# Fitting a helical minibinder to a STAS domain

How can a small protein cover an oily surface and still satisfy the polar groups around it? That was the problem posed by this site on a STAS domain-containing protein from Planctomycetota. Methionine, leucine and valine side chains lay beside serines, arginines and exposed backbone, groups that are costly to bury without a partner.

The target sequence: MSETEQTDTRTWQPSDGVLVITLPRHTPNGEALELAGEMAHTQPQRHVIVDFSRTQVMTSSMLSQLMVMERQLDAHDKKLILCSVPDNILRMFTCVGLRSLFLFAENQKAALESLGGARCKTGSV

The starting design, a minibinder of 79 residues: QTKYEFYMETIQQFLDILKGVDTSDLTDDEKKLFEGLKEALEEALKELEERGESEEEFRKIIRKFDKKMDKFIEKFQNQ

Backbone model:
């Protein structure tokens, strides 16, 4: 549908070890992140990619949940990657020093490539 | 580890990060926002340490902190 701007959070698993969360355009900003954080805490076997491509607004609740999620994932040697982050949000991260806390990628494809390429030695093209 | 403990650790981590930021290149307005953010984090951490184990007090403290933080975040998003 040409009018399908997503208002709800989307999730999908491109592989067994990766969960992708696409944030909604507007509030509720923290609900999808809270769910993903609970999944990471209870089933800590997946890297998480959070896609900001539809998000225009950052809130304190979202930021707090991202920091909690990063800590939980890091505790299990899993990565949190933020992708397609709008420039205004990225500048906020930079100004308050959070740029180094998170991993960033241009888009989902770049994020997936950063996770998948390091361990492939032979047997795959 | 409890939600209270995760929030205390997260706020402390953020405050430690802010204390390490070089602000020399920030504008005067950005410096004001930066200092206000530090004060909000310090206040929230102190209130959580004093009475945050109470679920009712925890929720009040976080709601107040979120209101302050949303104002700072909005300033960056509207530039």
């Amino acid at each position: 549908m040409s009018e399908t701007e997503q208002t709800d959070t989307r999730t999908w698993q491109p592989s067994d070890g990766v969960l992708v969360i696409t944030l909604p355009r507007h509030t509720p900003n923290g609900e999808a992140l809270e769910l993903a954080g609970e999944m990471a805490h209870t089933q800590p076997q997946r890297h998480v990619i959070v896609d900001f491509s539809r998000t225009q607004v950052m809130t304190s609740s979202m930021l707090s949940q991202l920091m909690v999620m990063e800590r939980q994932l890091d505790a299990h040697d899993k990565k949190l990657i933020l992708c397609s982050v709008p420039d205004n949000i990225l500048r906020m991260f930079t100004c308050v020093g959070l740029r180094s806390l998170f991993l960033f990628a241009e888009n989902q494809k770049a994020a997936l490539e950063s996770l998948g390429g390091a361990r492939c030695k032979t047997g795959s093209v | 580890q409890t939600k209270y403990e995760f929030y205390m650790e997260t706020i402390q981590q953020f405050l430690d990060i802010l204390k390490g930021v070089d602000t020399s290149d920030l504008t005067d307005d950005e410096k004001k926002l930066f200092e206000g953010l530090k004060e909000a984090l310090e206040e929230a951490l102190k209130e959580l340490e004093e009475r945050g184990e109470s679920e009712e007090e925890f929720r009040k403290i976080i709601r107040k902190f979120d209101k302050k933080m949303d104002k700072f975040i909005e300033k960056f998003q509207n530039q």

All structures and binding outcomes here were computed, with none measured in an assay. Each variant was made from, and compared with, the best design so far.

## 1. Y7->F/F76->L

In summary, Y7->F/F76->L was a predicted improvement. Without its hydroxyl, binder residue 7 gave up a hydrogen bond to target Q65 and settled against S64. The smaller L76 kept target M92 but let go of C95. Better nonpolar fit may have outweighed those losses, though neither substitution was tested alone. Both were carried forward.

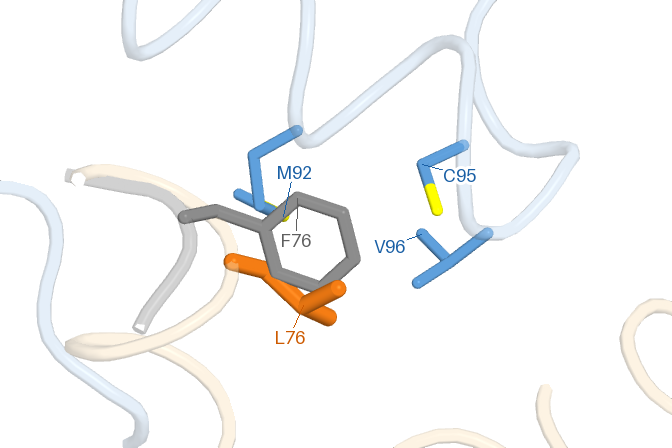
F76->L beside target M92, C95 and V96, with the old side chain gray, the new one orange and target residues blue. Each close-up shows one of several predicted models, with close polar atoms joined by dashes; a bond that most other predictions lack is treated as absent in the text.

## 2. F34->L/L37->N

With F34->L/L37->N, predicted affinity fell far below that of the best design so far. No reliable bound arrangement emerged. Both original residues had only grazed the target around V96, so they may have mattered more for supporting the binder's second helix.

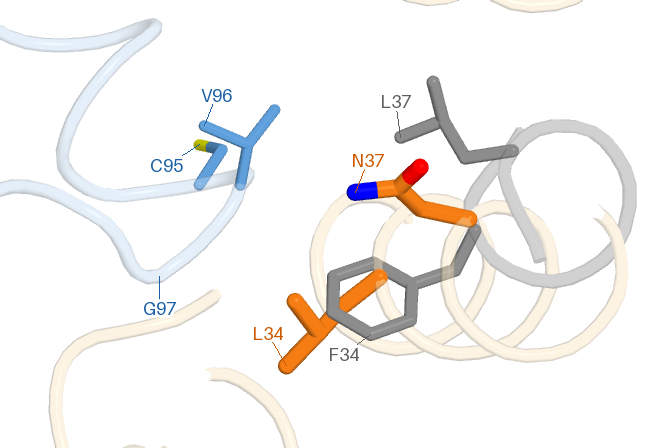
F34->L/L37->N near target C95, V96 and G97.

## 3. F14->M/L18->N

For binding the target, F14->M/L18->N was predicted to be inferior to the best design so far. In the binder's first helix, F14 had spanned target L63, M67, V96 and L98, whereas methionine reached only L63 and M67. N18 lost leucine's contact with target V96, plausibly leaving that oily patch poorly covered.

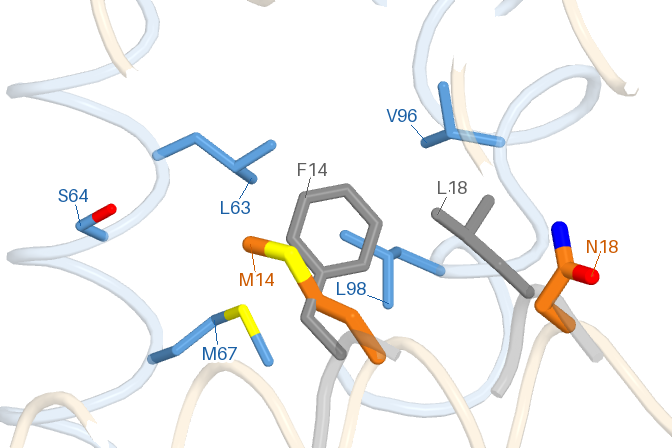
F14->M/L18->N with target L63, M67, V96 and L98.

## 4. F7->W/L37->Y

F7->W/L37->Y amounted to a large predicted setback. W7 still lay against target S64, and Y37 only brushed target L63 and V96. Meanwhile, binder F14 lost target V96. The extra bulk may have disturbed neighboring packing, despite some new contacts elsewhere.

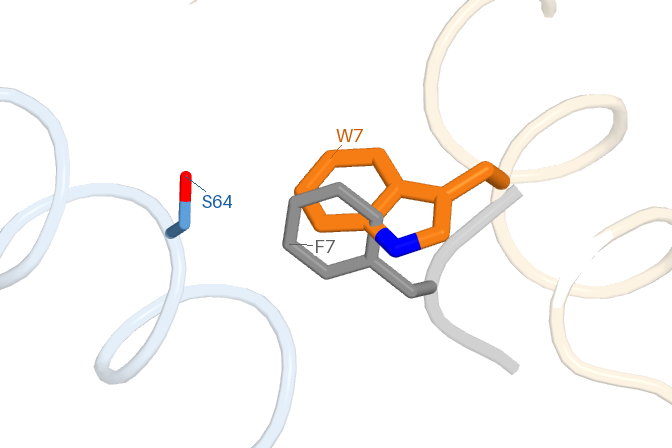
F7->W beside target S64.

## 5. F6->K/L76->N

After F6->K/L76->N, computed affinity was greatly diminished, and the binder could not be placed with confidence. F6 had rested on target V68, R71 and Q72, and L76 on target M92. Making both polar probably weakened the hold of the first and third helices together.

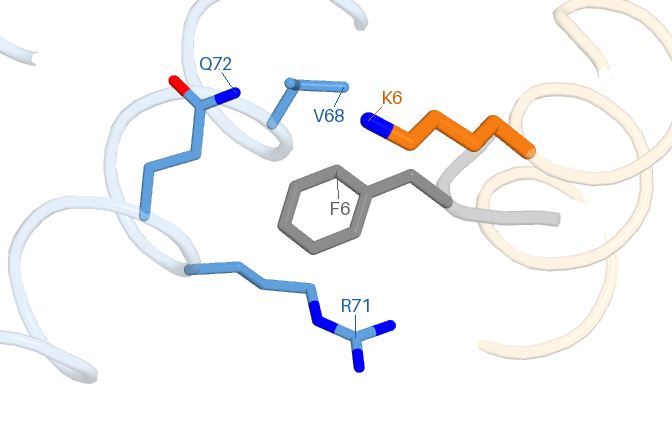
F6->K with target V68, R71 and Q72.

## 6. F14->M/V21->A/F65->A

F14->M/V21->A/F65->A was expected to make a far poorer binder than the best design so far. M14 lost target V96, although A21, in a binder loop, now touched it. F65 had barely reached target S60 and S64, so removing its ring may have cost more within the binder than at the interface.

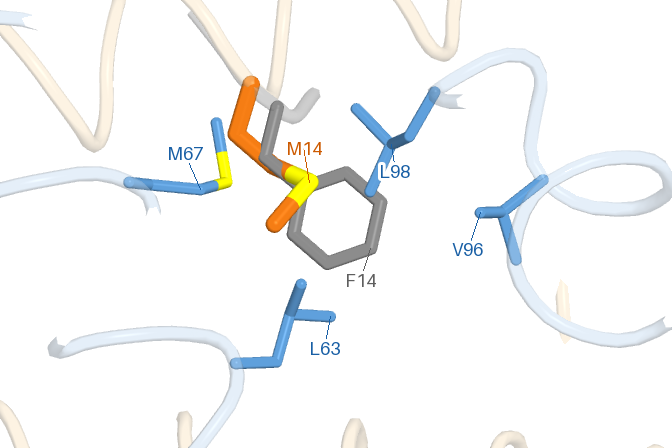
F14->M among target L63, M67, V96 and L98.

## 7. D66->Y/Q77->M

The prediction for D66->Y/Q77->M was a major setback. On the third helix, Y66 still hydrogen-bonded to target S60, now through its own backbone, and added a bond to target S64. M77 lay against target M58, N88 and M92 but lost glutamine's hydrogen bond to the M58 backbone. The original polar side chains may have suited this edge better.

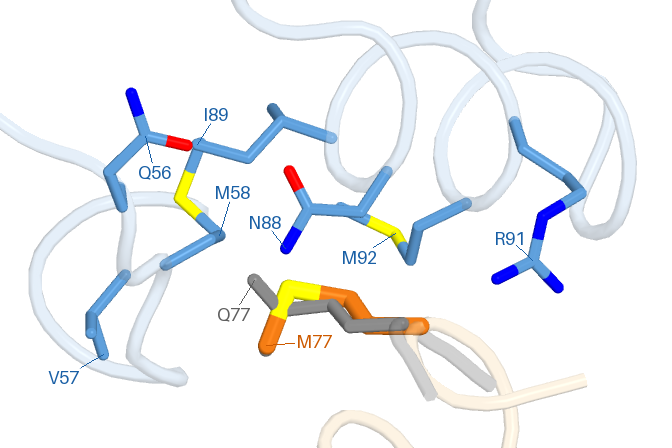
Q77->M with target M58, N88, R91 and M92.

## 8. F7->V/L76->F

With F7->V/L76->F, modelled affinity diminished. Valine appeared too short to reach target S64. F76 regained target C95, while binder Q77 lost target M92. Either substitution could have been responsible for the decline.

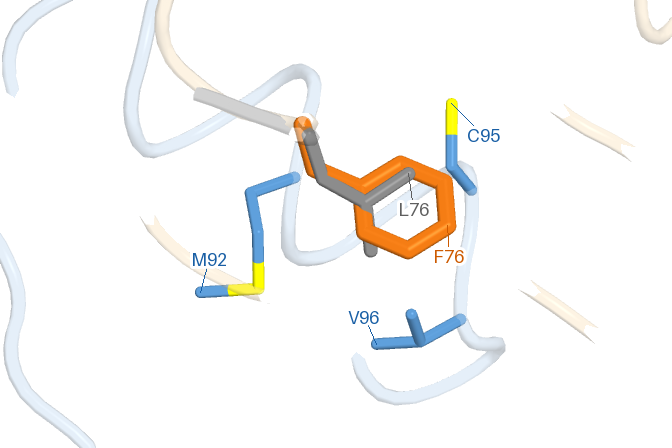
L76->F beside target M92, C95 and V96.

## 9. F6->N/M69->G

In binding terms, F6->N/M69->G gave a design predicted to be inferior. N6 only skimmed target V68, R71 and Q72, where the ring had packed, and G69 scarcely met target S60. Lost packing was a likely cause, and glycine may also have loosened the third helix.

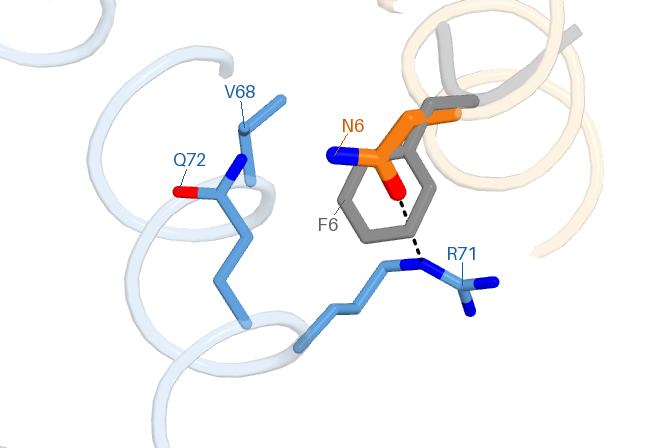
F6->N near target V68, R71 and Q72.

## 10. F14->M/I17->R/L18->N

Taken together, F14->M/I17->R/L18->N was a large computed setback. M14 retained only target M67, and N18 made no lasting contact. R17 left target G97 and L98 to bond with S100 and lie against L101. The binder thus withdrew from much of the hydrophobic patch, which probably outweighed the new bond.

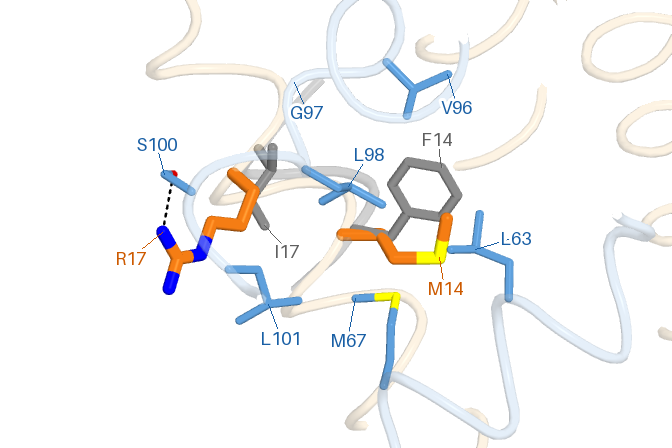
F14->M/I17->R with target L63, M67, V96, L98, S100 and L101.

## 11. I17->V/F34->H

Predicted affinity dropped sharply with I17->V/F34->H. V17 kept isoleucine's partners, target G97 and L98, and binder residue 34 remained at the fringe near target C95. The contacts did not explain so large a loss.

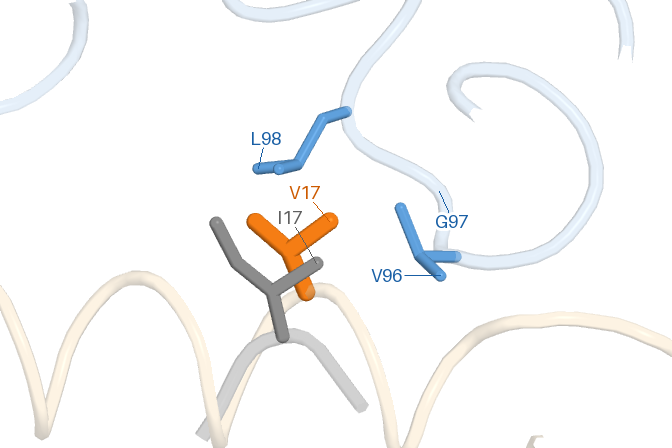
I17->V beside target V96, G97 and L98.

## 12. T10->V/I17->R/I73->L

For binding the target, T10->V/I17->R/I73->L was predicted to be superior to the best design so far. V10 offered target M67 and V68 a wholly nonpolar surface but released R71. L73 kept target S60 and exchanged M58 for L63 and M92.

R17 preserved the packing on target G97 and L98, reached L101, and hydrogen-bonded to S100 and the G97 backbone. Arginine can do both jobs, having a hydrocarbon stem and a polar tip. Binder F14 and L18, absent in variant 10, may have helped seat it. No substitution could be credited alone, and all three were carried forward.

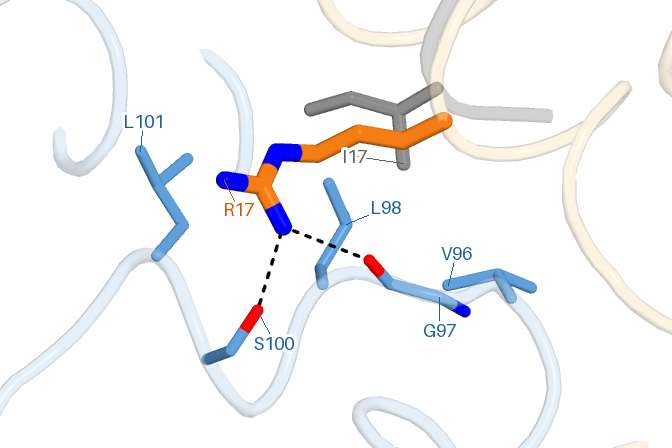
I17->R with target G97, L98, S100 and L101.

## 13. E9->P/L18->N

In summary, E9->P/L18->N was a severe predicted setback. P9 still touched target R71 but lost glutamate's salt bridge to it, and proline probably distorted the first helix. N18 replaced nonpolar contact with target V96 by a hydrogen bond to its backbone.

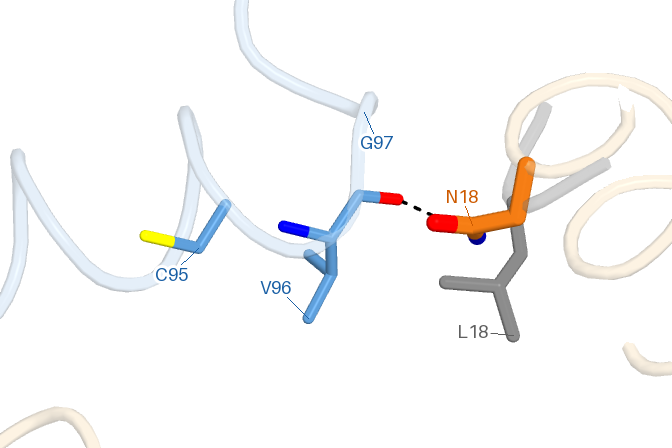
L18->N near target C95, V96 and G97.

## 14. L18->N/D66->R

With L18->N/D66->R, computed affinity was much reduced. N18 only grazed target V96 and G97. R66 lost aspartate's hydrogen bond to target S60 and hardly met S60 or S61, suggesting that a long cation fitted these serines poorly.

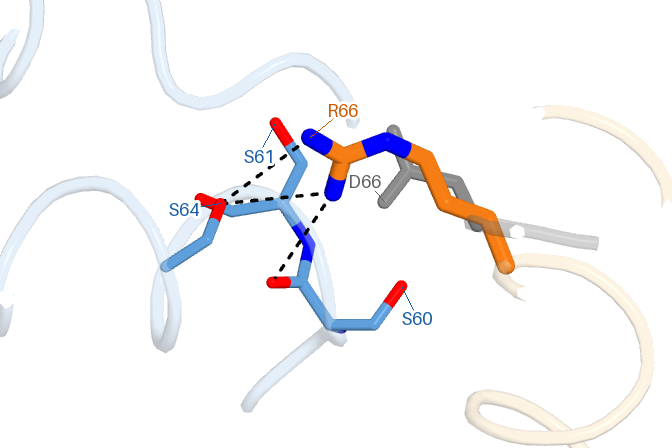
D66->R beside target S60, S61 and S64.

## 15. F14->M/L18->N/F34->L

F14->M/L18->N/F34->L was expected to bind about on par with the best design so far, and was not kept. M14 lost target V96 and L98, and N18 barely reached V96, but L34 now packed against target C95 and V96. That may have compensated, although the parent design had also changed since variant 3.

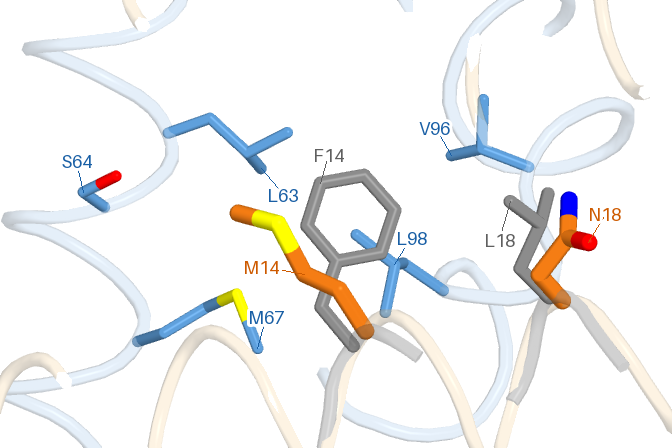
F14->M/L18->N among target L63, M67, V96 and L98.

## 16. L18->N/F65->A

L18->N/F65->A came out as a large predicted setback. N18 bonded to the backbone of target V96 in place of leucine's packing, and A65 lost the ring's faint contact with target S60 and S64. As in variant 13, the new hydrogen bond apparently could not cover the combined losses.

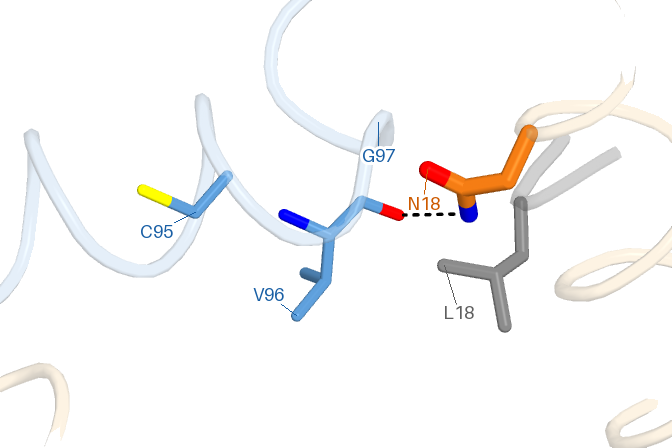
L18->N with target C95, V96 and G97.

## 17. R63->K/D66->Y/L76->M

Modelled affinity fell steeply after R63->K/D66->Y/L76->M. Binder residue 63 had no stable target contact in either form. Y66 bonded to target S60 and S64 as in variant 7, and M76 kept target M92 while trading C95 for V96. These contacts offered no clear reason for the fall.

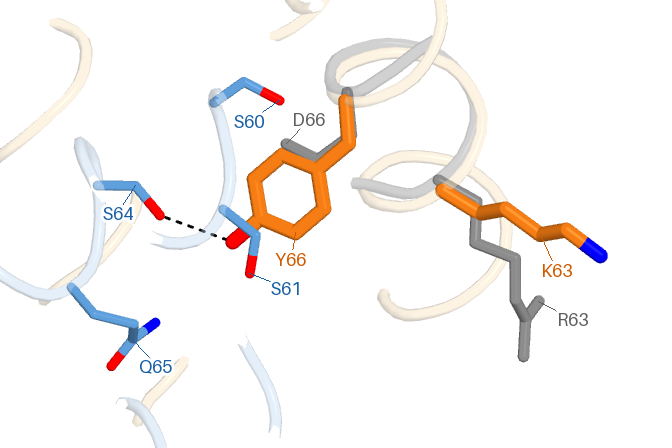
R63->K/D66->Y with target S60, S61, S64 and Q65.

## 18. M69->L/L73->Q/L76->Q

M69->L/L73->Q/L76->Q was predicted to make the binder far inferior, and no dependable complex emerged. M69 had touched target S60, while the two leucines had covered target L63, M92 and C95. Glutamines probably made this face of the third helix too polar.

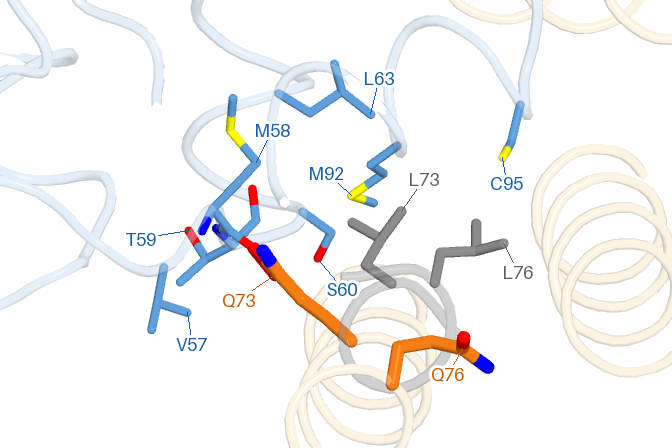
L73->Q/L76->Q near target S60, L63, M92 and C95.

## 19. F34->L/D66->Y

The computed verdict on F34->L/D66->Y was a setback. L34 reached target V96, and Y66 lay across target S60, S61 and S64, bonding to S60 through its own backbone. Binder K3 lost its salt bridge to target E34. That loss, or the removal of aspartate, may have outweighed the added packing.

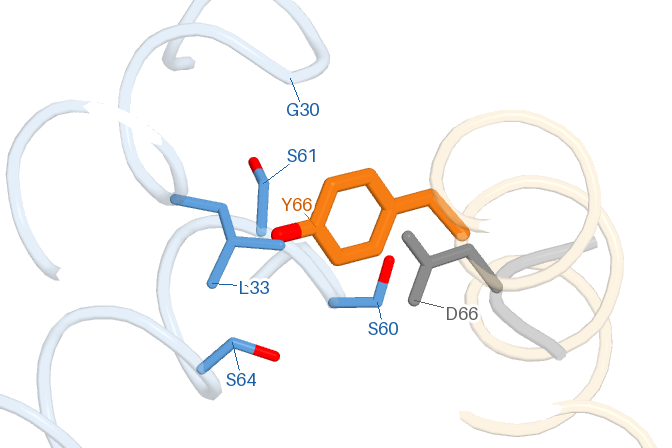
D66->Y beside target S60, S61 and S64.

## What this target wanted

The best design overall was variant 12, which carried Y7->F/T10->V/I17->R/I73->L/F76->L relative to the start. It was predicted to bind better than the starting design, with a confidently modelled interface.

Its sequence: QTKYEFFMEVIQQFLDRLKGVDTSDLTDDEKKLFEGLKEALEEALKELEERGESEEEFRKIIRKFDKKMDKFLEKLQNQ

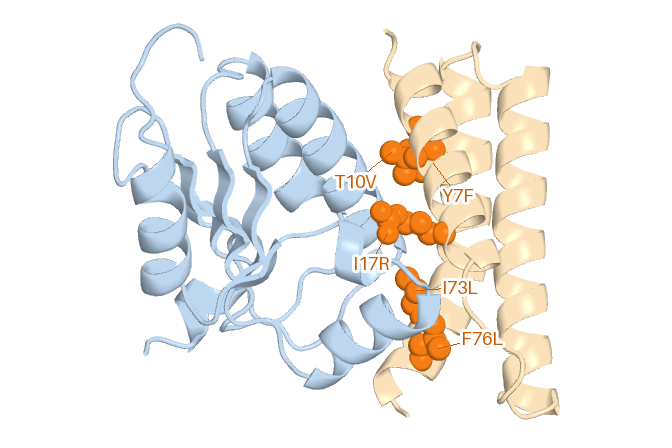
The final complex, with the target pale blue, the binder pale orange and side chains that differ from the start as orange spheres.

Because substitutions always came in groups, the preferences at single positions remained inferences. On the binder's first helix, the predictions favored broad nonpolar cover: F14 across target L63, M67, V96 and L98, supported by binder V10 and L18. They also favored phenylalanines at binder positions 6 and 7. Around this patch, binder R17 reached target S100 and the G97 backbone, while binder K3 and E9 paired with target E34 and R71.

On the third helix, they favored leucines at 73 and 76 against target M92, and methionine at 69 beside target S60. Polar side chains served the adjoining edge, with binder D66 and D70 bonding to target S60, and binder Q77 to the backbone of target M58.

The predictions generally disfavored polar replacements at binder positions 6, 18, 73 and 76, bulky replacements for D66, and proline or glycine within helices. Variants that changed binder F14, F34, L37 or F65 also fared badly, apart from the neutral variant 15, even though the last three residues hardly met the target. The favored designs kept the oily center covered and placed their hydrogen bonds around its rim.